User: A lone tryptophan sits among the many acidic residues of a site on my target, an SMI1/KNR4 family protein. I have a 63-residue minibinder designed for that site.

Target: MEKPNPITWNELKEFVNSIPEEFLNNNASILIEDESTARVLNEPFFKQEDVYFNVNDNDDYGTLKELTEVHNSEDDPFILADYQLLTPTGTPFLWSN

Starting binder: SDEEDEENLRIFEILLRNPEKVAFLRGLARRIARKGGGKMTYREIVREVAKKVDLRKMLAEVQ

Co-folded model of the target and the binder:
Amino acid sequence: MEKPNPITWNELKEFVNSIPEEFLNNNASILIEDESTARVLNEPFFKQEDVYFNVNDNDDYGTLKELTEVHNSEDDPFILADYQLLTPTGTPFLWSN
Amino acid sequence: SDEEDEENLRIFEILLRNPEKVAFLRGLARRIARKGGGKMTYREIVREVAKKVDLRKMLAEVQ
């Protein structure tokens, strides 16, 4: 199965600018392949802090503050060398929940 | 206590609807569930989450 080309934020901006006036006050929504109903988008946001992930455990991610709180040196210390930057501060997101 | 667990569950659900916290909390919950060998209830998982992070403080930070 061939995947569609991803778009940039600039391309999304151009799409939004092309929306006819009659639809501009509708809720923005997204169709996801294999889902029967559209999902309404929540308010977009910019990440406020860098997010890191553990290369050895991809469920272990968070800001450095969160990670140091969870890995607090008792029997589970925080080891910075295990982590890589996942999402830098300022990264924009659309989301739905 | 049952009251403490109920409050932690309530706060946890609020935080899961916050885009700055949801990924971290889900990741932590999944790691805890794996350590429990898939035998933990949702209530027990959230109790363990509350031992690792101060859920009340986190809620105050996002409000």
């Amino acid at each position: 199965m061939e995947k569609p080309n991803p778009i940039t934020w600039n391309e999304l901006k151009e799409f939004v600018n092309s929306i006819p006036e009659e639809f501009l006050n509708n809720n923005a929504s997204i169709l996801i392949e294999d889902e029967s109903t559209a999902r309404v988008l929540n308010e977009p946001f910019f990440k406020q802090e860098d997010v890191y992930f553990n290369v050895n455990d991809n469920d272990d991610y968070g800001t450095l503050k969160e990670l140091t709180e969870v890995h607090n040196s008792e029997d589970d210390p925080f080891i910075l060398a295990d982590y890589q930057l996942l999402t830098p501060t300022g990264t924009p997101f659309l989301w739905s929940n | 206590s049952d009251e403490e667990d109920e409050e932690n569950l309530r706060i946890f659900e609020i935080l899961l609807r916050n885009p700055e916290k949801v990924a971290f909390l889900r990741g932590l919950a999944r790691r805890i569930a794996r350590k429990g060998g898939g035998k933990m209830t949702y209530r027990e998982i959230v109790r363990e989450v509350a031992k690792k992070v101060d859920l009340r403080k986190m809620l105050a930070e996002v409000q």

How do they meet?

Advisor: The structures and binding outcomes here are all computed predictions, with nothing measured. That tryptophan, target W95, joins target F45 in contacting binder P19, which lies in a loop. The binder's second helix follows, setting F24 against target E66 and V70, and R30, R31 and R34 against a target loop carrying D57, D59 and D60. Each variant substitutes binder residues in the current lead, the best design so far, and is compared with it.

User: Does F24Y+R34Q reduce the binder's affinity for the target?

Advisor: Yes, predicted affinity falls sharply. In the starting design, binder F24 rests on target E66 and V70, while binder R34 forms salt bridges with target D57 and D59. The variant has no reliable modelled placement, so its contacts are unknown. Burying a new hydroxyl or losing a positive charge could each be costly.

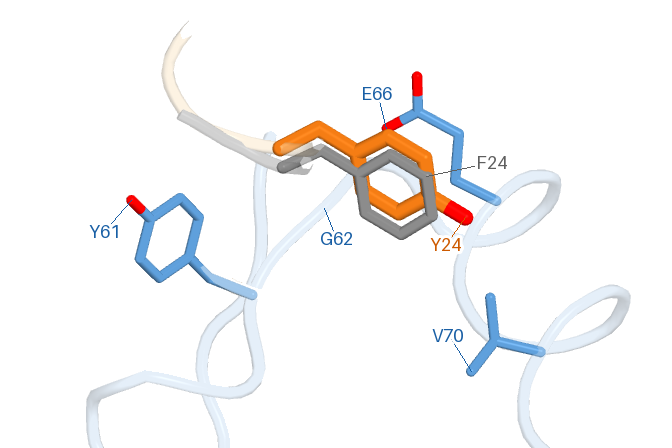
F24Y, with the old side chain in gray, the new one in orange, and target Y61, G62, E66 and V70 in blue. In every panel, a dashed line is a polar contact in that particular model; the discussion ignores those that don't recur across predictions.

User: What happens to binding if we go with E20I+V53A?

Advisor: Predicted binding gets weaker. Both positions lie in binder loops. E20 leans on target Q48, whereas isoleucine only grazes target K47. Binder V53 just reaches target V70, and the shorter alanine makes no lasting contact. Either loss may contribute.

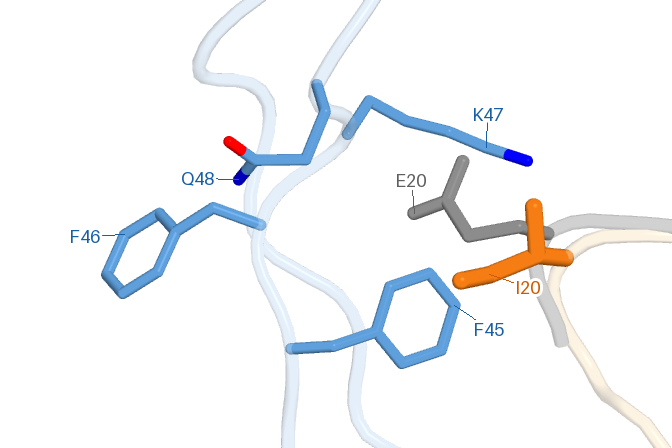
E20I beside target F45, F46, K47 and Q48.

User: Can the A23S+G38N variant out-bind the current lead?

Advisor: No, it is predicted to tie, so the starting design stays. In the binder's second helix, serine does what A23 does, lying against target Y61 and hydrogen bonding to it through the backbone. Binder loop position 38 has no persistent target contact with either residue.

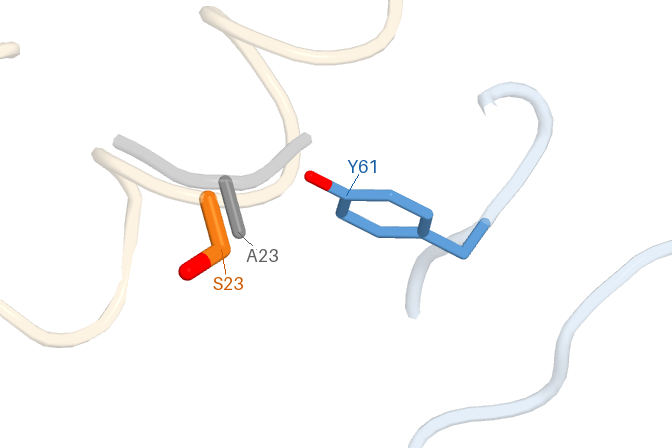
A23S next to target Y61.

User: What's the effect of E20Q+V53L on binding?

Advisor: Positive, by prediction. Where binder E20 only rests against target Q48, glutamine also reaches target F45, hydrogen bonds to the backbone of target F46 and Q48, and bonds through its own backbone to target K47. Its amide can donate hydrogen bonds, which a charged glutamate cannot. Meanwhile, the longer L53 makes fuller contact with target V70. Either change may supply the gain, and both enter the current lead.

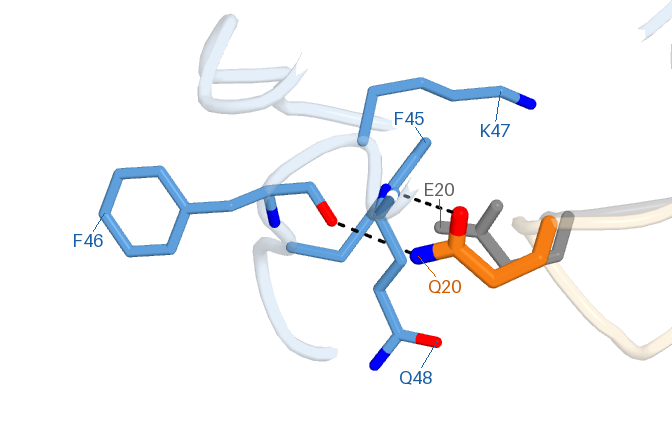
E20Q alongside target F45, F46, K47 and Q48.

User: After P19Y, does the binder attach better than before?

Advisor: No, it is predicted to attach far less well. Proline and tyrosine at this binder loop position both sit against target F45 and W95, so the contacts don't explain the drop. A large aromatic ring may fit poorly here, or may shift the loop.

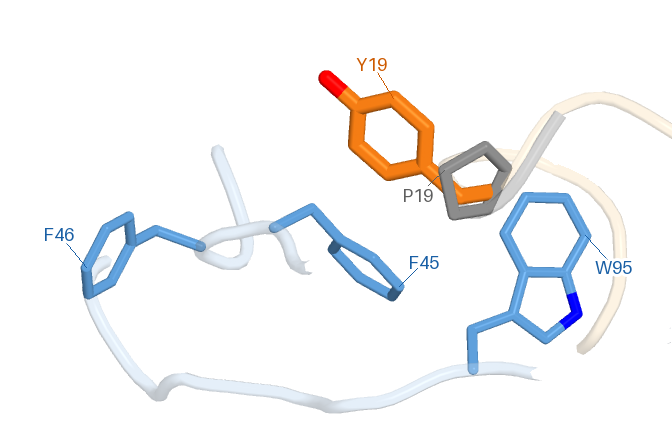
P19Y with target F45, F46 and W95.

User: Does R31N+R34N reduce affinity?

Advisor: Yes, computed affinity decreases. On the binder's second helix, R31 lies along target D57, D59 and D60 and salt bridges to D60, while R34 pairs with target D57 and D59. The asparagines offer only hydrogen bonds, N31 to target D57 and N34 to target D59. Short, neutral side chains probably suit this acidic loop less than long, positive ones.

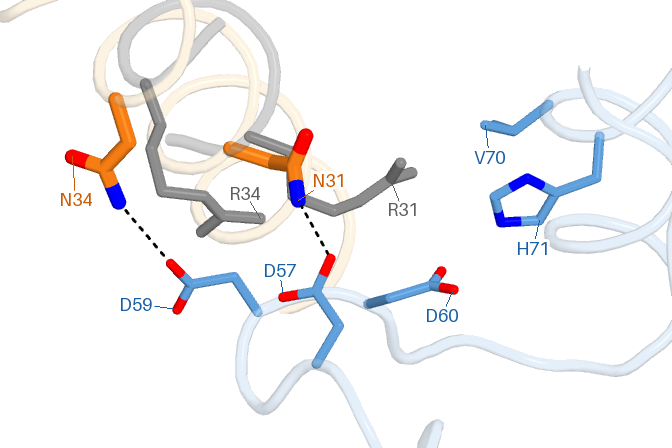
R31N+R34N with target D57, D59, D60, V70 and H71.

User: What happens to binding with Q20D?

Advisor: It weakens in the prediction. Aspartate in this binder loop gains a salt bridge to target K47, but gives up glutamine's hydrogen bonds to the target backbone and its packing against target F45 and Q48. The amide's reach and donor ability appear to be worth more than the new charge pair.

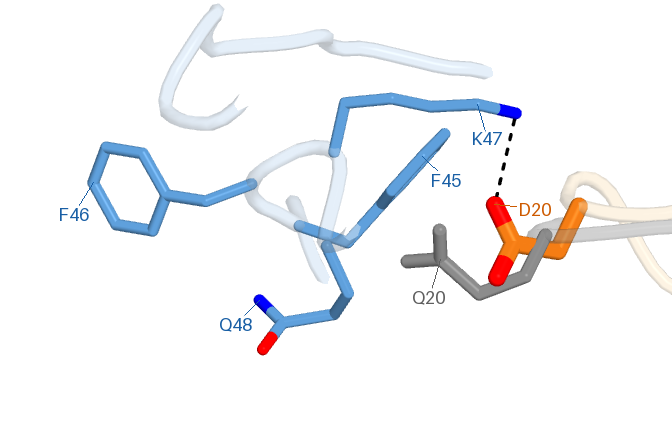
Q20D beside target F45, F46, K47 and Q48.

User: Can F24Y+R31N out-bind the current lead?

Advisor: No, it is predicted to fall far short. The substitutions alter both the binder ring that meets target E66 and V70 and the arginine paired with target D60, and no dependable complex emerges. R31N still allows a defined interface when paired with R34N, which casts suspicion on the tyrosine without isolating it.

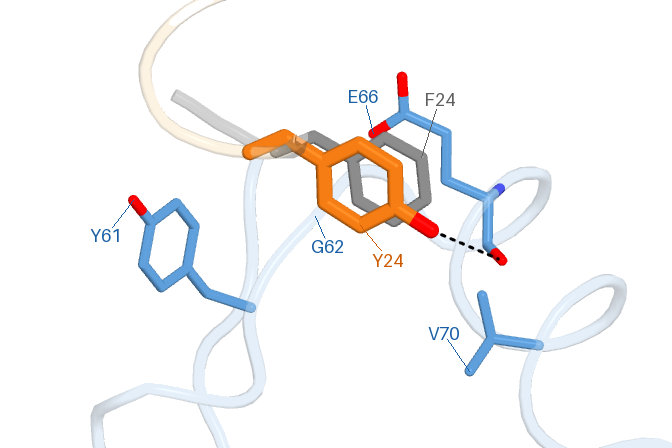
F24Y among target Y61, G62, E66 and V70.

User: What's the effect of G27D on binding?

Advisor: Negative, and strongly so in the prediction. Binder G27, in the second helix, lightly brushes target D59 and Y61. With aspartate there, the binder cannot be placed with confidence. Glycine probably lets the helix approach closely, whereas aspartate adds bulk and brings a negative charge toward target D59.

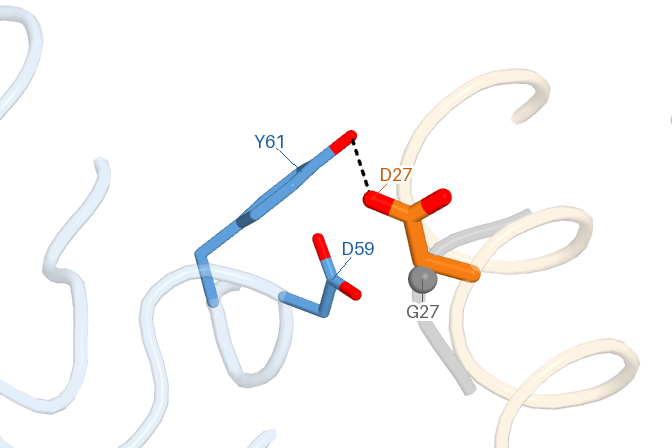
G27D near target D59 and Y61.

User: Does the binder attach better after A23V+F24Y?

Advisor: No, it is expected to attach much less well. In the current lead, these helix neighbors cover target Y61, E66 and V70, but the variant's arrangement is too uncertain to read. Branched valine favors helices less than alanine and could crowd target Y61, although the tyrosine might account for the loss by itself.

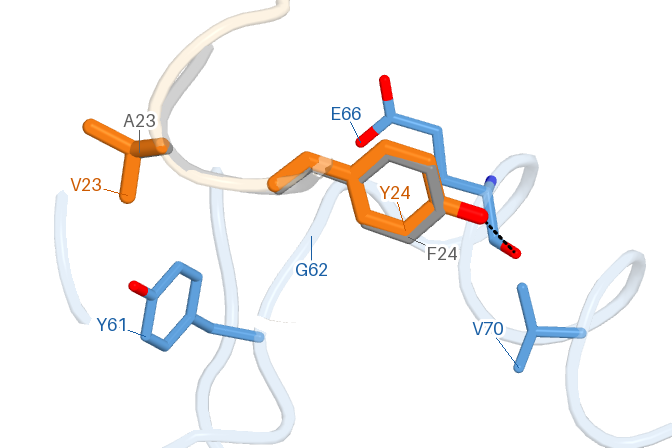
A23V+F24Y with target Y61, G62, E66 and V70.

User: Does F24Y+R30M lower affinity for the target?

Advisor: Yes, predicted affinity drops steeply, and no trustworthy binding geometry remains. Binder R30 forms a salt bridge with target D59 and a hydrogen bond with target Y61, roles that methionine is ill equipped to fill. F24Y again accompanies a large loss, suggesting that its hydroxyl fits badly near target E66 and V70.

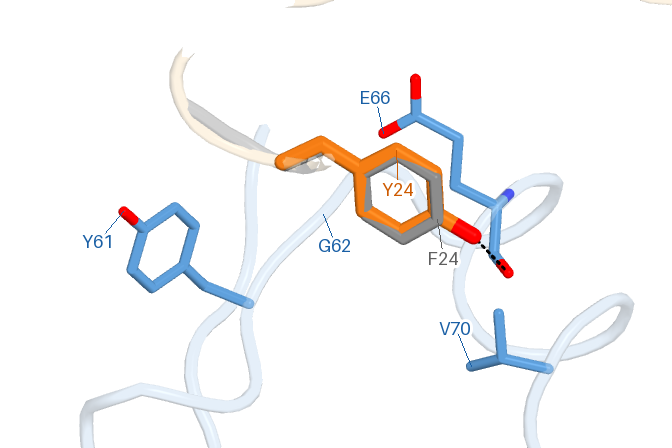
F24Y shown with target Y61, G62, E66 and V70.

User: What happens if we go with R31E+R34Y?

Advisor: Modelled binding gets much weaker. The binder loses the arginines that bridge to target D57, D59 and D60, and its position on the target becomes uncertain. Glutamate would face a loop of like charge, so repulsion plausibly explains why this pair fares worse than the neutral asparagines.

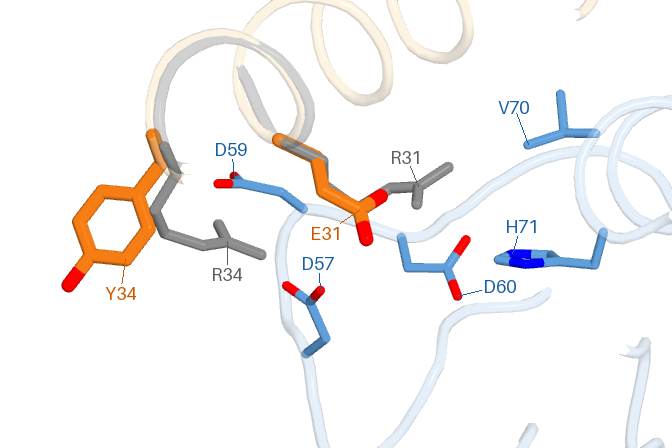
R31E+R34Y, overlaid on the current lead's pose, with target D57, D59, D60, V70 and H71.

User: Can the F24L variant out-bind the current lead?

Advisor: No, it falls far short in the prediction. Leucine keeps contact with target E66 but loses target V70. New contacts from binder P19 to target K47 and from binder K52 to target V70 do not compensate. This single substitution shows that F24 itself matters, probably because its broad, flat ring spans a surface that leucine cannot.

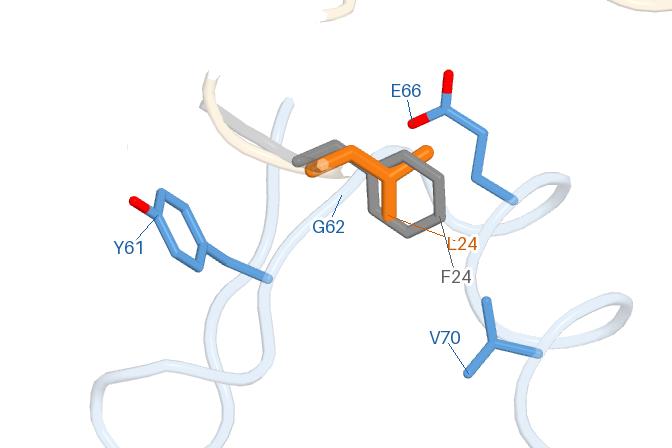
F24L among target Y61, G62, E66 and V70.

User: What's the effect of G27Y+R31N?

Advisor: Negative, with a large predicted loss. A bulky ring replaces the binder glycine that skims target D59 and Y61, and the arginine paired with target D60 goes too. There is no credible complex to inspect. Together with G27D, this suggests little room at position 27, though R31N may share the blame.

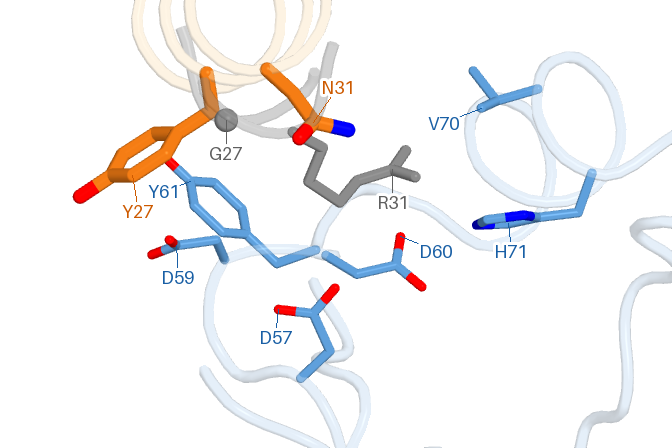
G27Y+R31N with target D57, D59, D60, Y61, V70 and H71.

User: After R17N, does the binder attach better than before?

Advisor: Yes, it is predicted to attach better. R17, in the binder's first helix, makes only glancing contact with target W95 and N97. Asparagine forms a hydrogen bond to target N97, so a compact amide seems a better match than a long, flexible cation. Binder L28 loses its contact with target V70, but the balance is favorable, and R17N joins E20Q+V53L in the current lead.

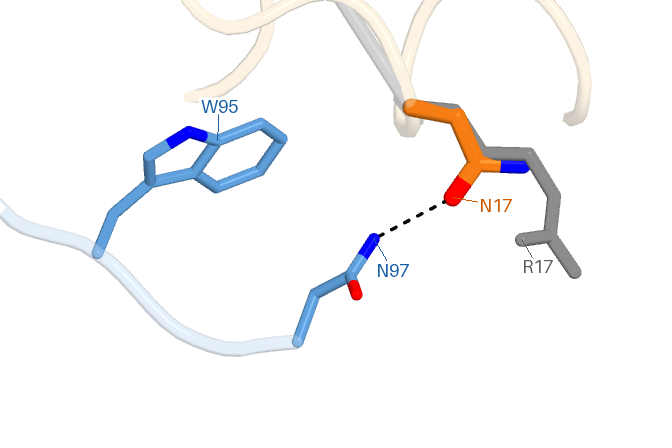
R17N beside target W95 and N97.

User: Does V22Q+R31V reduce affinity?

Advisor: Yes, computed affinity decreases greatly. Both positions are in the binder's second helix. Residue 22 touches target W95 as either valine or glutamine. V31 still meets target D59 but loses the salt bridge to target D60. Added contacts from binder Q20 to target F45 and binder L28 to target V70 do not rescue it. The lost charge is a likely cause, though a polar group against the tryptophan could also hurt.

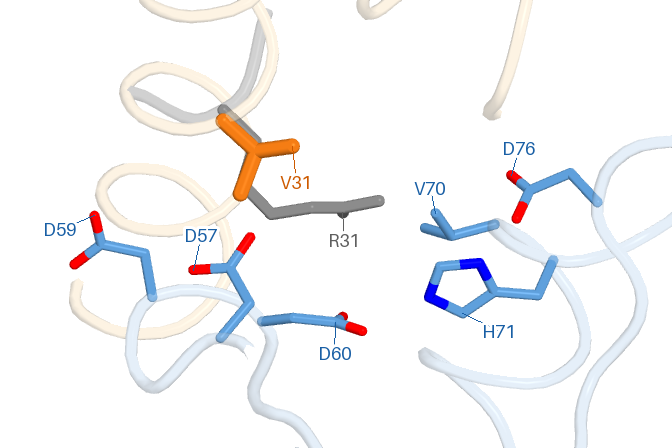
R31V with target D57, D59, D60, V70, H71 and D76.

User: What happens to binding with P19N+K21R?

Advisor: Predicted binding improves. In the binder loop, asparagine keeps proline's contacts with target F45 and W95. At the start of the second helix, K21 pairs only with target E66, while arginine's wider charged group bridges target E49 as well. Binder Q20, F24 and L28 also gain packing against target K47, G62 and V70, respectively. The extra salt bridge is an appealing explanation, but neither substitution is tested alone. Both pass into the current lead.

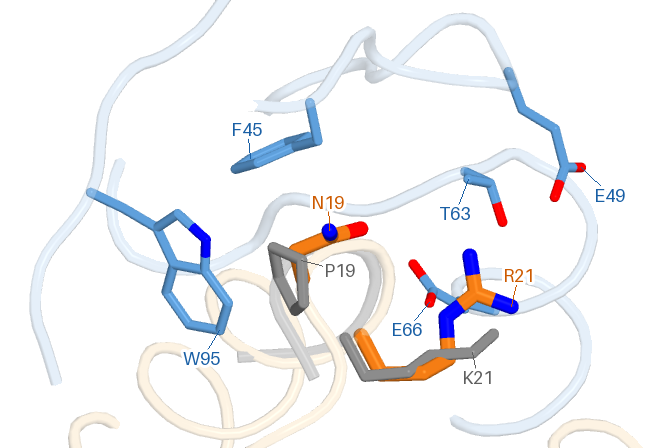
P19N+K21R with target F45, E49, T63, E66 and W95.

User: Can L16I+K52F out-bind the current lead?

Advisor: No, its predicted binding is far weaker. In the binder's first helix, L16 grazes target W95 and N97, and isoleucine grazes only W95. In the third helix, F52 keeps lysine's contact with target V70 but loses the salt bridge to target D76. Binder L53 also leaves target E69, although binder A23 gains packing with target Y61 and binder R31 a salt bridge to target D57. Losing the lysine's charge seems the likelier cause, but L16I cannot be excluded.

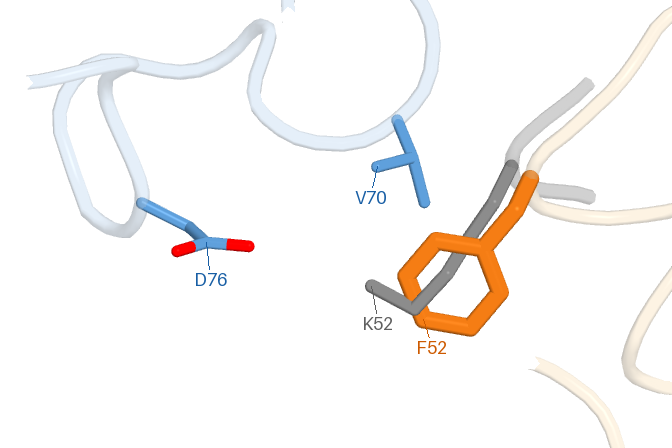
K52F near target V70 and D76.

User: What does N19F+E61W do to binding?

Advisor: Negative, as modelled. Binder F19 meets target F45 and W95, just as asparagine does. In the binder's fourth helix, tryptophan trades E61's salt bridge to target K65, and its like-charge proximity to target E69, for packing against target K65, E66 and E69. Binder K57 gains a salt bridge to target E69 and binder R21 settles against target E66, while binder K52 slips off target V70. These mixed changes give no clear cause, though the result echoes P19Y.

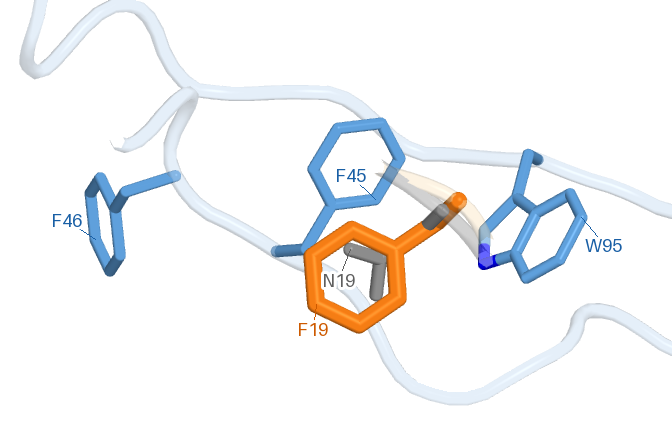
N19F with target F45, F46 and W95.

User: Which design is best overall?

Advisor: The one carrying R17N+P19N+E20Q+K21R+V53L. It is predicted to bind far better than the starting design, and its interface is modelled with confidence.

Final binder: SDEEDEENLRIFEILLNNNQRVAFLRGLARRIARKGGGKMTYREIVREVAKKLDLRKMLAEVQ

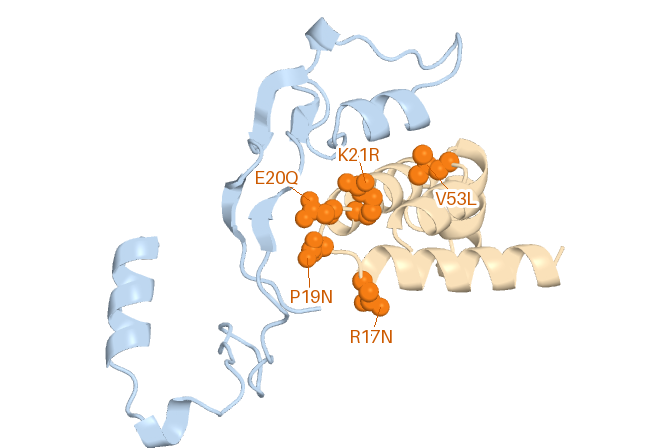
The final complex, with the target in pale blue, the binder in pale orange, and side chains that differ from the start as orange spheres.

User: What does this target want from a binder?

Advisor: The predictions favor long, positive side chains facing its acidic residues: binder R30, R31 and R34 at target D57, D59 and D60, binder R21 at target E49 and E66, and binder K52 at target D76. They favor phenylalanine at binder position 24, joined around target V70 by binder L28 and L53, and glycine at 27, where the helix passes close to the target. Amides suit binder positions 17 and 20, with asparagine bonding to target N97 and glutamine reaching the target backbone. At binder position 19, a compact residue such as asparagine or proline fits against target F45 and W95.

On the binder, they disfavor aromatic rings at 19, acidic residues at 20, leucine at 24 and aspartate at 27. Paired substitutions, whose effects cannot be fully separated, also argue against tyrosine at 24 or 27, and against removing or reversing the positive charges at 31, 34 and 52.